The target is the NTP pyrophosphohydrolase MazG putative catalytic core domain-containing protein.

Target sequence: MNKDKRHAVWRESIEKYGKTMQSIVCMEECSELIQAVSKRLRGKPDATDNLAEEMADVTICLYLLKEMYGITDAQLEEWIERKTARQSKRMQADDPFPKKEDK

Starting nanobody sequence: QVQLVESGGGMVQPGGSLRLSCAASGFTFSDASMSWVRRAPGKGPEWVSSILPKIRLILYADSVKGRFTISRDNAKNTLYLQMNSLKPEDTALYYCAKLRSLREGPPLDWGQGTQVTVSS

Backbone model:
């Protein structure tokens, strides 16, 4: 299924289930990703280790949130670029704990 | 199999109080995110409150904040909704709902509901 068809399915789910409930589902998926990452950090993945599935679920949730709240790809890209440039600058500093200049 | 059974509804005068209960079975209750949803006569479903245990978050619709309290008793597998300062606008069929993840199919499992009627 191509990307546009996938997006159309998830947009339809918003109409069918409603914005409020789909927003709460997105919060639940984020909590499941947190738990999956915690298992990896504790060195205890088990037979139910599902990190890639939880990452896919959260990726779907980001599409849902964009649609529900009118967030554009351009808005996200602008924030990503700003954060990336700041991170690159921080890593060029000699001090591993750079000062908070832009607070 | 998920089973949700609501109780505690009834008729009450404006300003009164009721406590709804939802007996849950067929899933690990302590891990489950739960919601109350209501449907007033002639209207679609309206979300009331949710409790998300994995991130210890409780949420309320603006229309019920300060009047309603969601809680759970994991030892009894029971979800509660304490409703105070009831208004005629709170008249509805109240459903207990289990939130499903995207892996589990449709976003909610529902009970049959319990009727709350607020009138003088």
């Amino acid at each position: 299924m191509n990307k546009d068809k996938r997006h159309a399915v998830w947009r339809e789910s918003i109409e069918k289930y409603g914005k409020t409930m789909q927003s709460i589902v997105c919060m639940e998926e984020c909590s499941e990703l947190i738990q999956a990452v915690s298992k990896r950090l504790r060195g205890k993945p088990d037979a139910t280790d599902n990190l890639a599935e939880e990452m896919a679920d959260v990726t779907i949730c980001l599409y849902l949130l964009k649609e529900m709240y009118g967030i554009t790809d351009a808005q996200l890209e602008e924030w990503i670029e700003r954060k990336t440039a700041r991170q690159s600058k921080r890593m060029q500093a000699d001090d591993p704990f750079p000062k908070k200049e832009d607070k | 199999q998920v089973q949700l059974v609501e109780s505690g509804g009834g008729m009450v005068q404006p300003g009164g109080s009721l406590r709804l209960s939802c007996a849950a079975s067929g899933f690990t209750f302590s891990d489950a995110s739960m919601s109350w949803v209501r449907r007033a006569p002639g209207k679609g479903p309206e979300w009331v409150s949710s409790i998300l245990p994995k991130i210890r978050l409780i949420l309320y619709a603006d229309s019920v904040k300060g009047r309603f309290t969601i809680s759970r008793d994991n030892a009894k597998n029971t979800l509660y909704l304490q409703m105070n300062s009831l208004k005629p606008e709170d008249t509805a069929l109240y459903y207990c709902a289990k939130l499903r993840s995207l892996r589990e199919g449709p976003p909610l499992d529902w009970g049959q509901g319990t009727q709350v009627t607020v009138s003088s």

All structures and binding effects described here are computed predictions, not measurements.

## Design 1: p.Leu59Ile, p.Leu102Met

Each design modifies the best sequence so far, called the parent. In the starting binder, Leu59 in CDR2 rests on target Met27. Leu102 in CDR3 sits among target Trp10, Val25, Glu29, Asp57 and Ile60, with a backbone hydrogen bond to Glu29.

With p.Leu59Ile and p.Leu102Met, we'd expect binding on par with the parent's, so neither is kept. The contacts persist, and Met102 also reaches target Cys61. Both sites appear to tolerate a similar hydrophobic side chain.

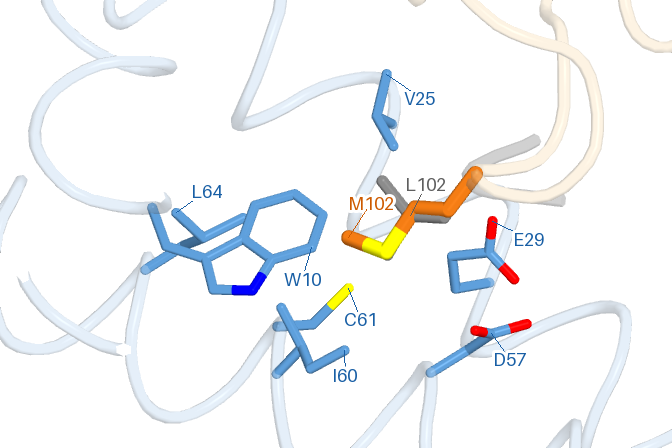
Binder p.Leu102Met (old side chain gray, new orange) is shown with target Trp10, Val25, Glu29, Asp57, Ile60, Cys61 and Leu64 (blue). Throughout, dashed lines are the polar contacts of just the one model drawn; the text follows the consensus of the predictions, so the two can differ.

## Design 2: p.Arg103Ser

The binder's Arg103, in CDR3, forms salt bridges with target Glu32, Glu53 and Glu54.

The predicted affinity of the p.Arg103Ser variant is higher than the parent's, and the substitution is carried forward. Ser103 only grazes target Trp10, while binder Pro107 gains contact with target Met21. Exposed salt bridges may not repay the cost of desolvating and immobilizing an arginine, although the contacts alone do not explain the gain.

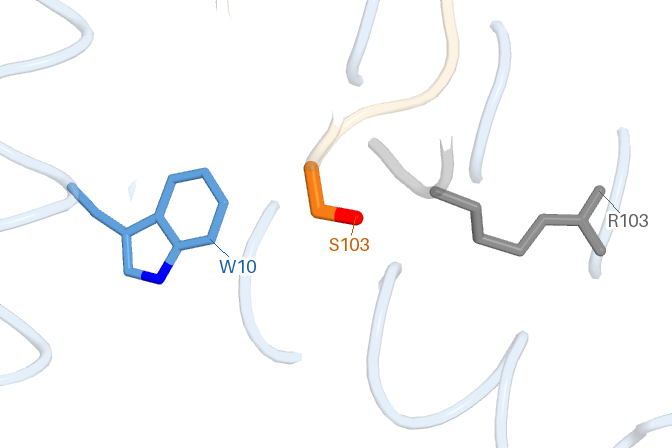
Binder p.Arg103Ser is shown near target Trp10, with the old binder laid onto the new pose.

## Design 3: p.Leu52Tyr, p.Pro53Val, p.Ser101His

In the binder's CDR2, Leu52 lies against target Met27 and Pro53 has no lasting contact. Ser101 in CDR3 just brushes target Glu29.

The modelled interaction gains strength over the parent, and all three substitutions are kept. Tyr52 retains target Met27, adds Glu28 and hydrogen-bonds to the Ile24 backbone. His101 hydrogen-bonds to target Glu32, while Val53 remains unengaged. The new hydrogen bonds plausibly help, but the individual contributions cannot be separated.

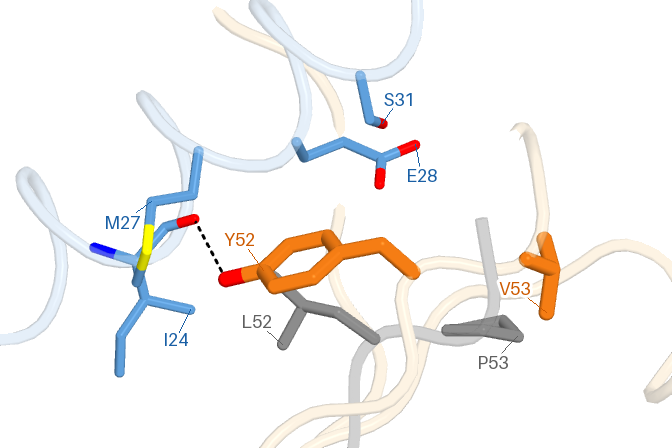
Binder p.Leu52Tyr and p.Pro53Val are shown with target Ile24, Met27, Glu28 and Ser31.

## Design 4: p.Ser33Lys, p.Leu99Ser, p.Gly105Tyr

Binder Ser33, in CDR1, hydrogen-bonds to target Glu28. In CDR3, Leu99 leans on target Ile24 and Gly105 skims target Tyr17.

For this variant, we'd expect far weaker binding, so the parent stays. Lys33 and Ser99 both meet target Glu28, and Tyr105 lies against target Lys16 and Tyr17. However, the hydrogen bond from position 33 disappears, and binder Tyr52 loses its hold on target Ile24, Met27 and Glu28. Disturbing this patch probably outweighs the added contacts.

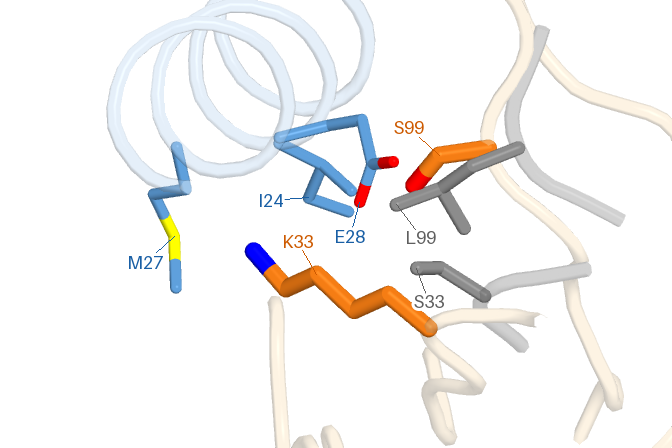
Binder p.Ser33Lys and p.Leu99Ser are shown with target Ile24, Met27 and Glu28.

## Design 5: p.Tyr52Arg

Binder Tyr52 covers target Met27 and Glu28 and hydrogen-bonds to the Ile24 backbone.

With p.Tyr52Arg, computed affinity is far lower than the parent's, and tyrosine stays. Arg52 keeps the Met27 contact and forms a salt bridge with target Glu28, but the backbone bond is gone. Complementary charge seems a poor replacement for a rigid ring that both packs and positions a polar group.

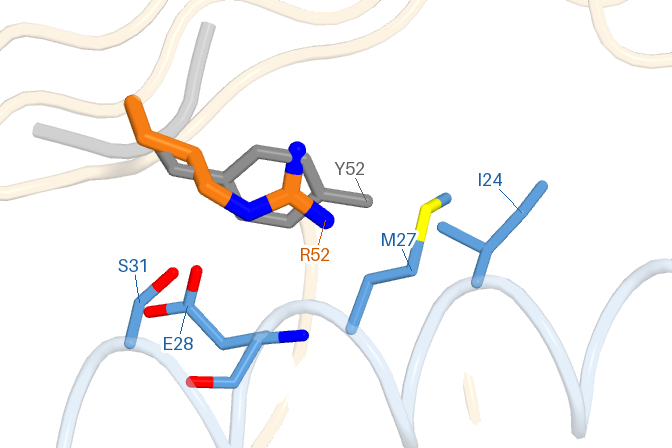
Binder p.Tyr52Arg is shown with target Ile24, Met27, Glu28 and Ser31.

## Design 6: p.Leu99Ile, p.Gly105Val

In the parent's CDR3, Leu99 contacts target Ile24, and Gly105 hardly reaches target Tyr17.

This variant's predicted interaction is stronger than the parent's, and both substitutions are carried forward. Ile99 spans target Ile24, Val25 and Glu28, while Val105 remains marginal. Binder His101 trades its hydrogen bond with target Glu32 for bonds with Glu29 and Asp57. Isoleucine branches closer to the backbone and may fit this helix surface better, though Val105 could also contribute by shaping the loop.

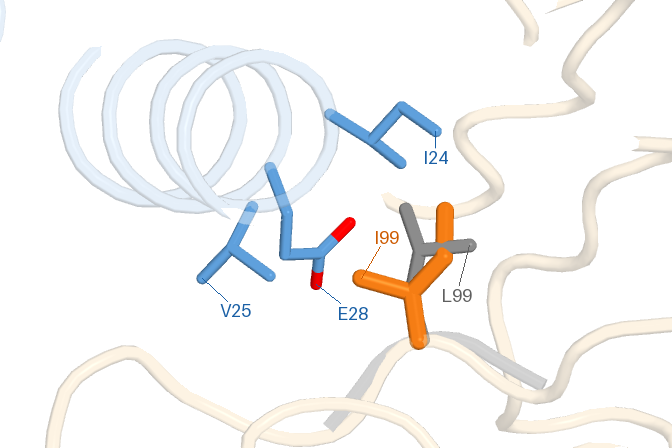
Binder p.Leu99Ile is shown with target Ile24, Val25 and Glu28.

## Design 7: p.Ser35Ile

Binder Ser35, in CDR1, makes only glancing contact with target Ile24.

For p.Ser35Ile, we'd expect binding far weaker than the parent's, so it is dropped. Ile35 now presses on Ile24, but in the binder's framework Pro45 loses target Thr20, including a backbone hydrogen bond, and Trp47 loses target Met27. The extra bulk may wedge the surfaces apart.

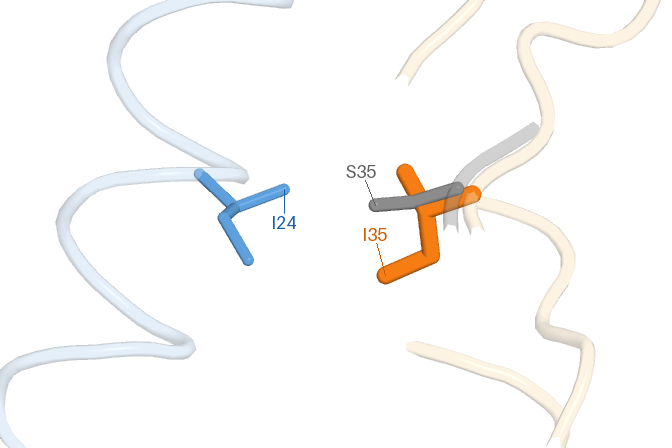
Binder p.Ser35Ile is shown with target Ile24.

## Design 8: p.Ser50Arg, p.Tyr52Arg

In the binder's CDR2, Ser50 grazes target Ile24, while Tyr52 bonds to that residue's backbone and covers Met27 and Glu28.

Predicted affinity falls far below that of the parent, which is retained. Both arginines form salt bridges with target Glu28; Arg50 also hydrogen-bonds to target Ser31, and Arg52 to target Gln35. Since p.Tyr52Arg alone is very costly in an earlier parent, it may account for the loss, leaving Arg50's effect uncertain.

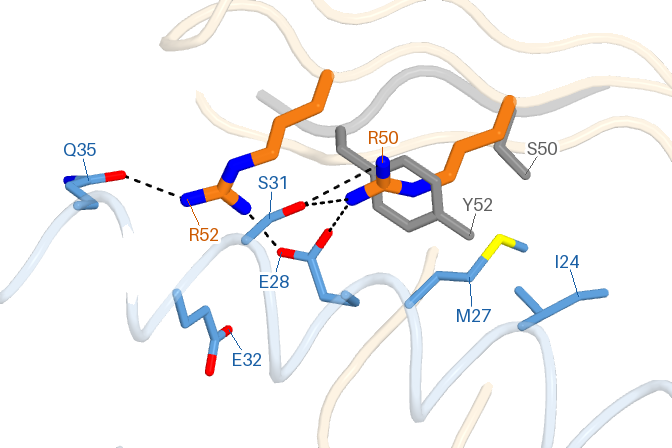
Binder p.Ser50Arg and p.Tyr52Arg are shown with target Ile24, Met27, Glu28, Ser31, Glu32 and Gln35.

## Design 9: p.Ser35Arg, p.Tyr52Glu, p.Ile55Val

Binder Ser35 brushes target Ile24, Tyr52 engages target Ile24, Met27 and Glu28, and Ile55 in CDR2 rests on target Ser31 and Ile34.

The modelled interaction loses a great deal of strength, and the parent stays. No reliable bound arrangement emerges, so the new contacts are unknown. Crowding at position 35 and repulsion between Glu52 and target Glu28 are possible causes.

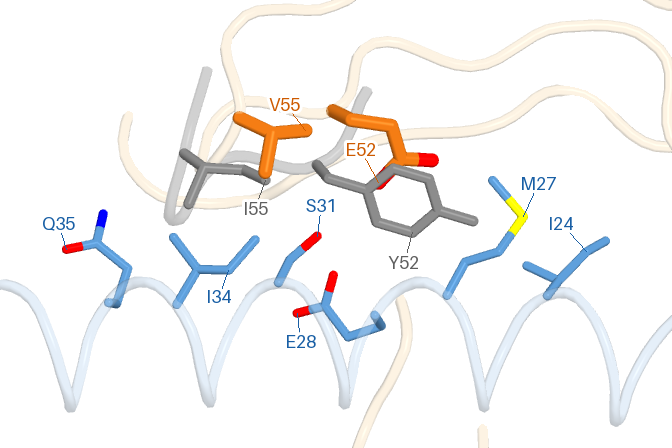
Binder p.Tyr52Glu and p.Ile55Val are shown with target Ile24, Met27, Glu28, Ser31, Ile34 and Gln35.

## Design 10: p.Tyr52Trp

The parent's Tyr52 combines packing against target Met27 and Glu28 with a hydrogen bond to the Ile24 backbone.

For p.Tyr52Trp, we'd expect weaker binding, and the parent is kept. Trp52 preserves the packing but not the bond, and binder Trp47 loses target Met27. An aromatic ring alone appears insufficient; its size and the placement of its polar group probably matter too.

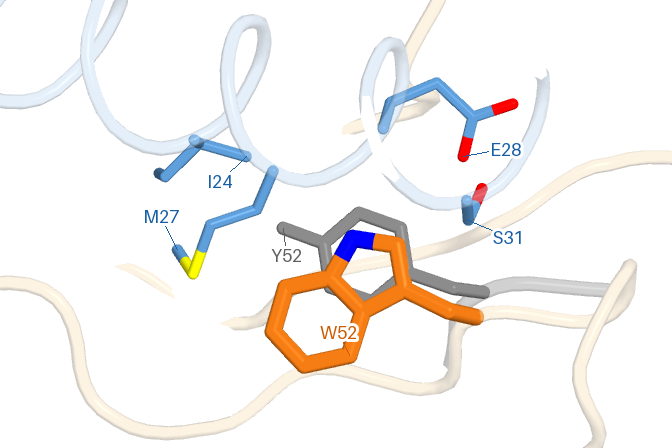
Binder p.Tyr52Trp is shown with target Ile24, Met27, Glu28 and Ser31.

## Design 11: p.Arg100Lys, p.Leu102Phe, p.Pro107Leu

In the binder's CDR3, Arg100 skims target Glu28 and Pro107 sits on target Tyr17. Leu102 nestles among target Trp10, Val25, Glu29, Ile60, Cys61 and Leu64.

Computed affinity is about the same as the parent's, so nothing is adopted. Lys100 stays peripheral, Phe102 exchanges target Trp10 for Cys26, and Leu107 adds target Met21 and Gln22. Position 102 again seems tolerant of large hydrophobic residues, although opposing effects could be cancelling.

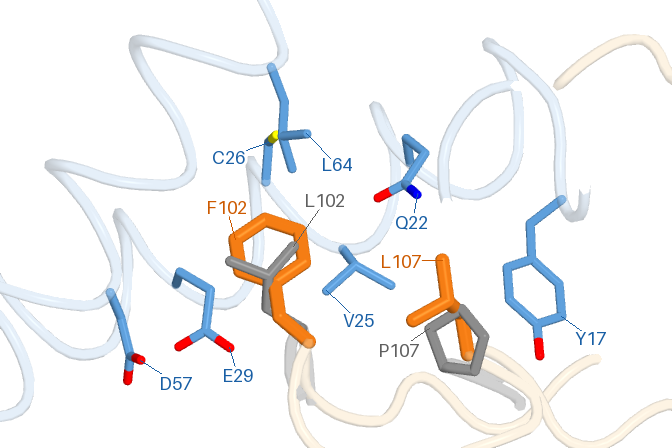
Binder p.Leu102Phe and p.Pro107Leu are shown with target Tyr17, Gln22, Val25, Cys26, Glu29, Asp57 and Leu64.

## Design 12: p.Ser50Asn, p.Leu108Arg

Binder Ser50 lightly touches target Ile24, and Leu108 in CDR3 covers target Met21 and Val25.

The predicted interaction is much weaker than the parent's, and both substitutions are discarded. Asn50 makes only faint contacts and Arg108 finds no stable partner. Binder Tyr52 also loses its backbone bond, and Ile99 loses target Val25. Replacing leucine with a charged residue at a hydrophobic patch is a likely cause, though Asn50 may share responsibility.

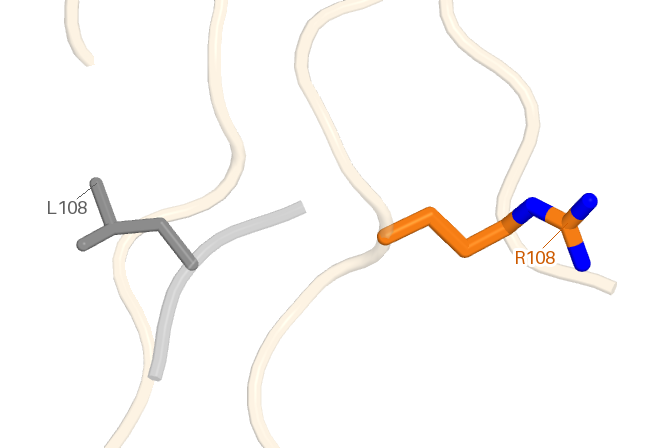
Binder p.Leu108Arg is shown with the old binder laid onto the new pose and no target residue close enough to draw.

## Design 13: p.Ser33Lys, p.Ser35Gly

In the binder's CDR1, Ser33 hydrogen-bonds to target Glu28 and Ser35 grazes target Ile24.

Here we'd expect far weaker binding, so the parent stands. Lys33 forms salt bridges with target Glu28 and Glu32, while Gly35 has no lasting contact. As in design 4, which also carries Lys33, binder Tyr52 loses its bond to target Ile24. The long lysine may displace its neighbors, but neither design isolates it.

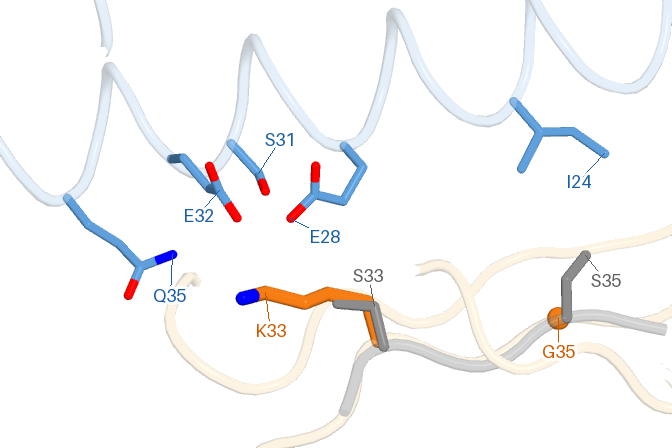
Binder p.Ser33Lys and p.Ser35Gly are shown with target Ile24, Glu28, Ser31, Glu32 and Gln35.

## Design 14: p.Ser50Gly, p.Leu59Val, p.Pro107Asn

Binder Ser50 and Leu59 make slight contact with target Ile24 and Met27, respectively, and Pro107 rests on target Tyr17.

Modelled affinity is far lower than the parent's, and none of the substitutions is kept. The binder cannot be placed reliably, so contacts offer no explanation. Adding glycine and removing proline both increase backbone freedom, which might loosen the binding loops.

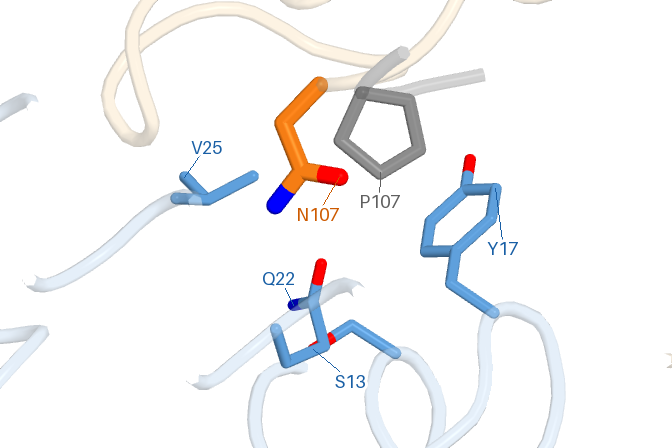
Binder p.Pro107Asn is shown with target Ser13, Tyr17, Gln22 and Val25.

## Design 15: p.Tyr52His

Binder Tyr52 lies across target Met27 and Glu28, bonded to the backbone of Ile24.

With p.Tyr52His, the predicted interaction keeps roughly the strength of the parent, which remains in place. His52 retains the packing and hydrogen-bonds to target Glu28 instead. This suggests that the Ile24 bond is replaceable when a compact ring finds another polar partner.

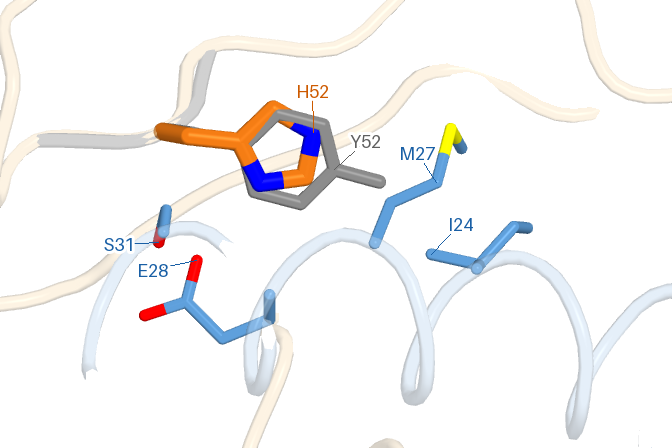
Binder p.Tyr52His is shown with target Ile24, Met27, Glu28 and Ser31.

## Design 16: p.Pro106Gln

The binder's Pro106, in CDR3, lies against target Tyr17.

For p.Pro106Gln, we'd expect binding weaker than the parent's, so proline stays. Gln106 scarcely reaches Tyr17, binder Leu102 loses target Leu64, and binder Leu108 loses target Val25. Proline probably both suits the aromatic surface and holds the loop in shape.

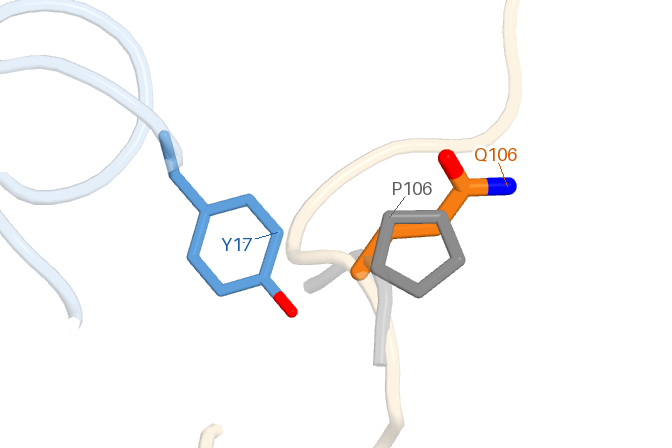
Binder p.Pro106Gln is shown with target Tyr17.

## The final design and what the target favors

The overall best is design 6, carrying p.Leu52Tyr, p.Pro53Val, p.Leu99Ile, p.Ser101His, p.Arg103Ser and p.Gly105Val. It is predicted to bind far better than the start, with moderate confidence in the modelled interface.

Final sequence: QVQLVESGGGMVQPGGSLRLSCAASGFTFSDASMSWVRRAPGKGPEWVSSIYVKIRLILYADSVKGRFTISRDNAKNTLYLQMNSLKPEDTALYYCAKIRHLSEVPPLDWGQGTQVTVSS

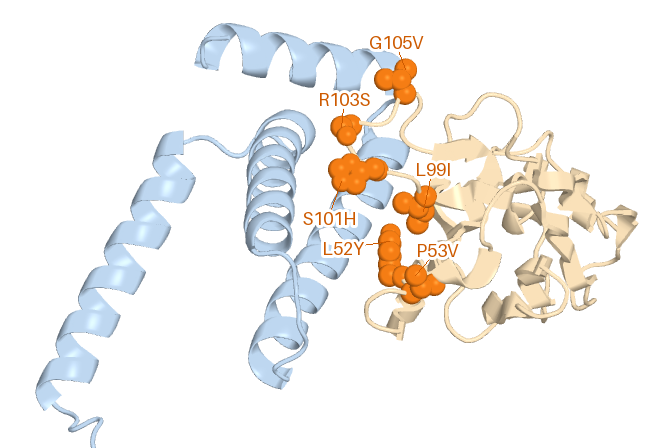
The final complex shows the target in pale blue and the binder in pale orange, with side chains that differ from the start as orange spheres.

The predictions favor a binder that fits closely along the target's helical surface around Met21, Ile24, Val25, Met27 and Glu28. Binder position 52 does best with a modest ring that can hydrogen-bond, either tyrosine or histidine. Hydrophobic coverage comes from Ile99, Leu108 and a large nonpolar residue at 102, supported by Ile55 and framework Pro45, Trp47 and Trp110. Binder Ser33 and His101 supply hydrogen bonds to the target's acidic residues, and Pro106 is favored against target Tyr17.

The predictions argue against bulk at binder position 35 and arginine or tryptophan at 52. Less directly, they disfavor lysine at 33, serine at 99, arginine at 108 and replacing Ser50. Despite the target's many glutamates, avoid adding long positive side chains merely to make salt bridges: even at binder position 103, where arginine forms them, serine is predicted to do better.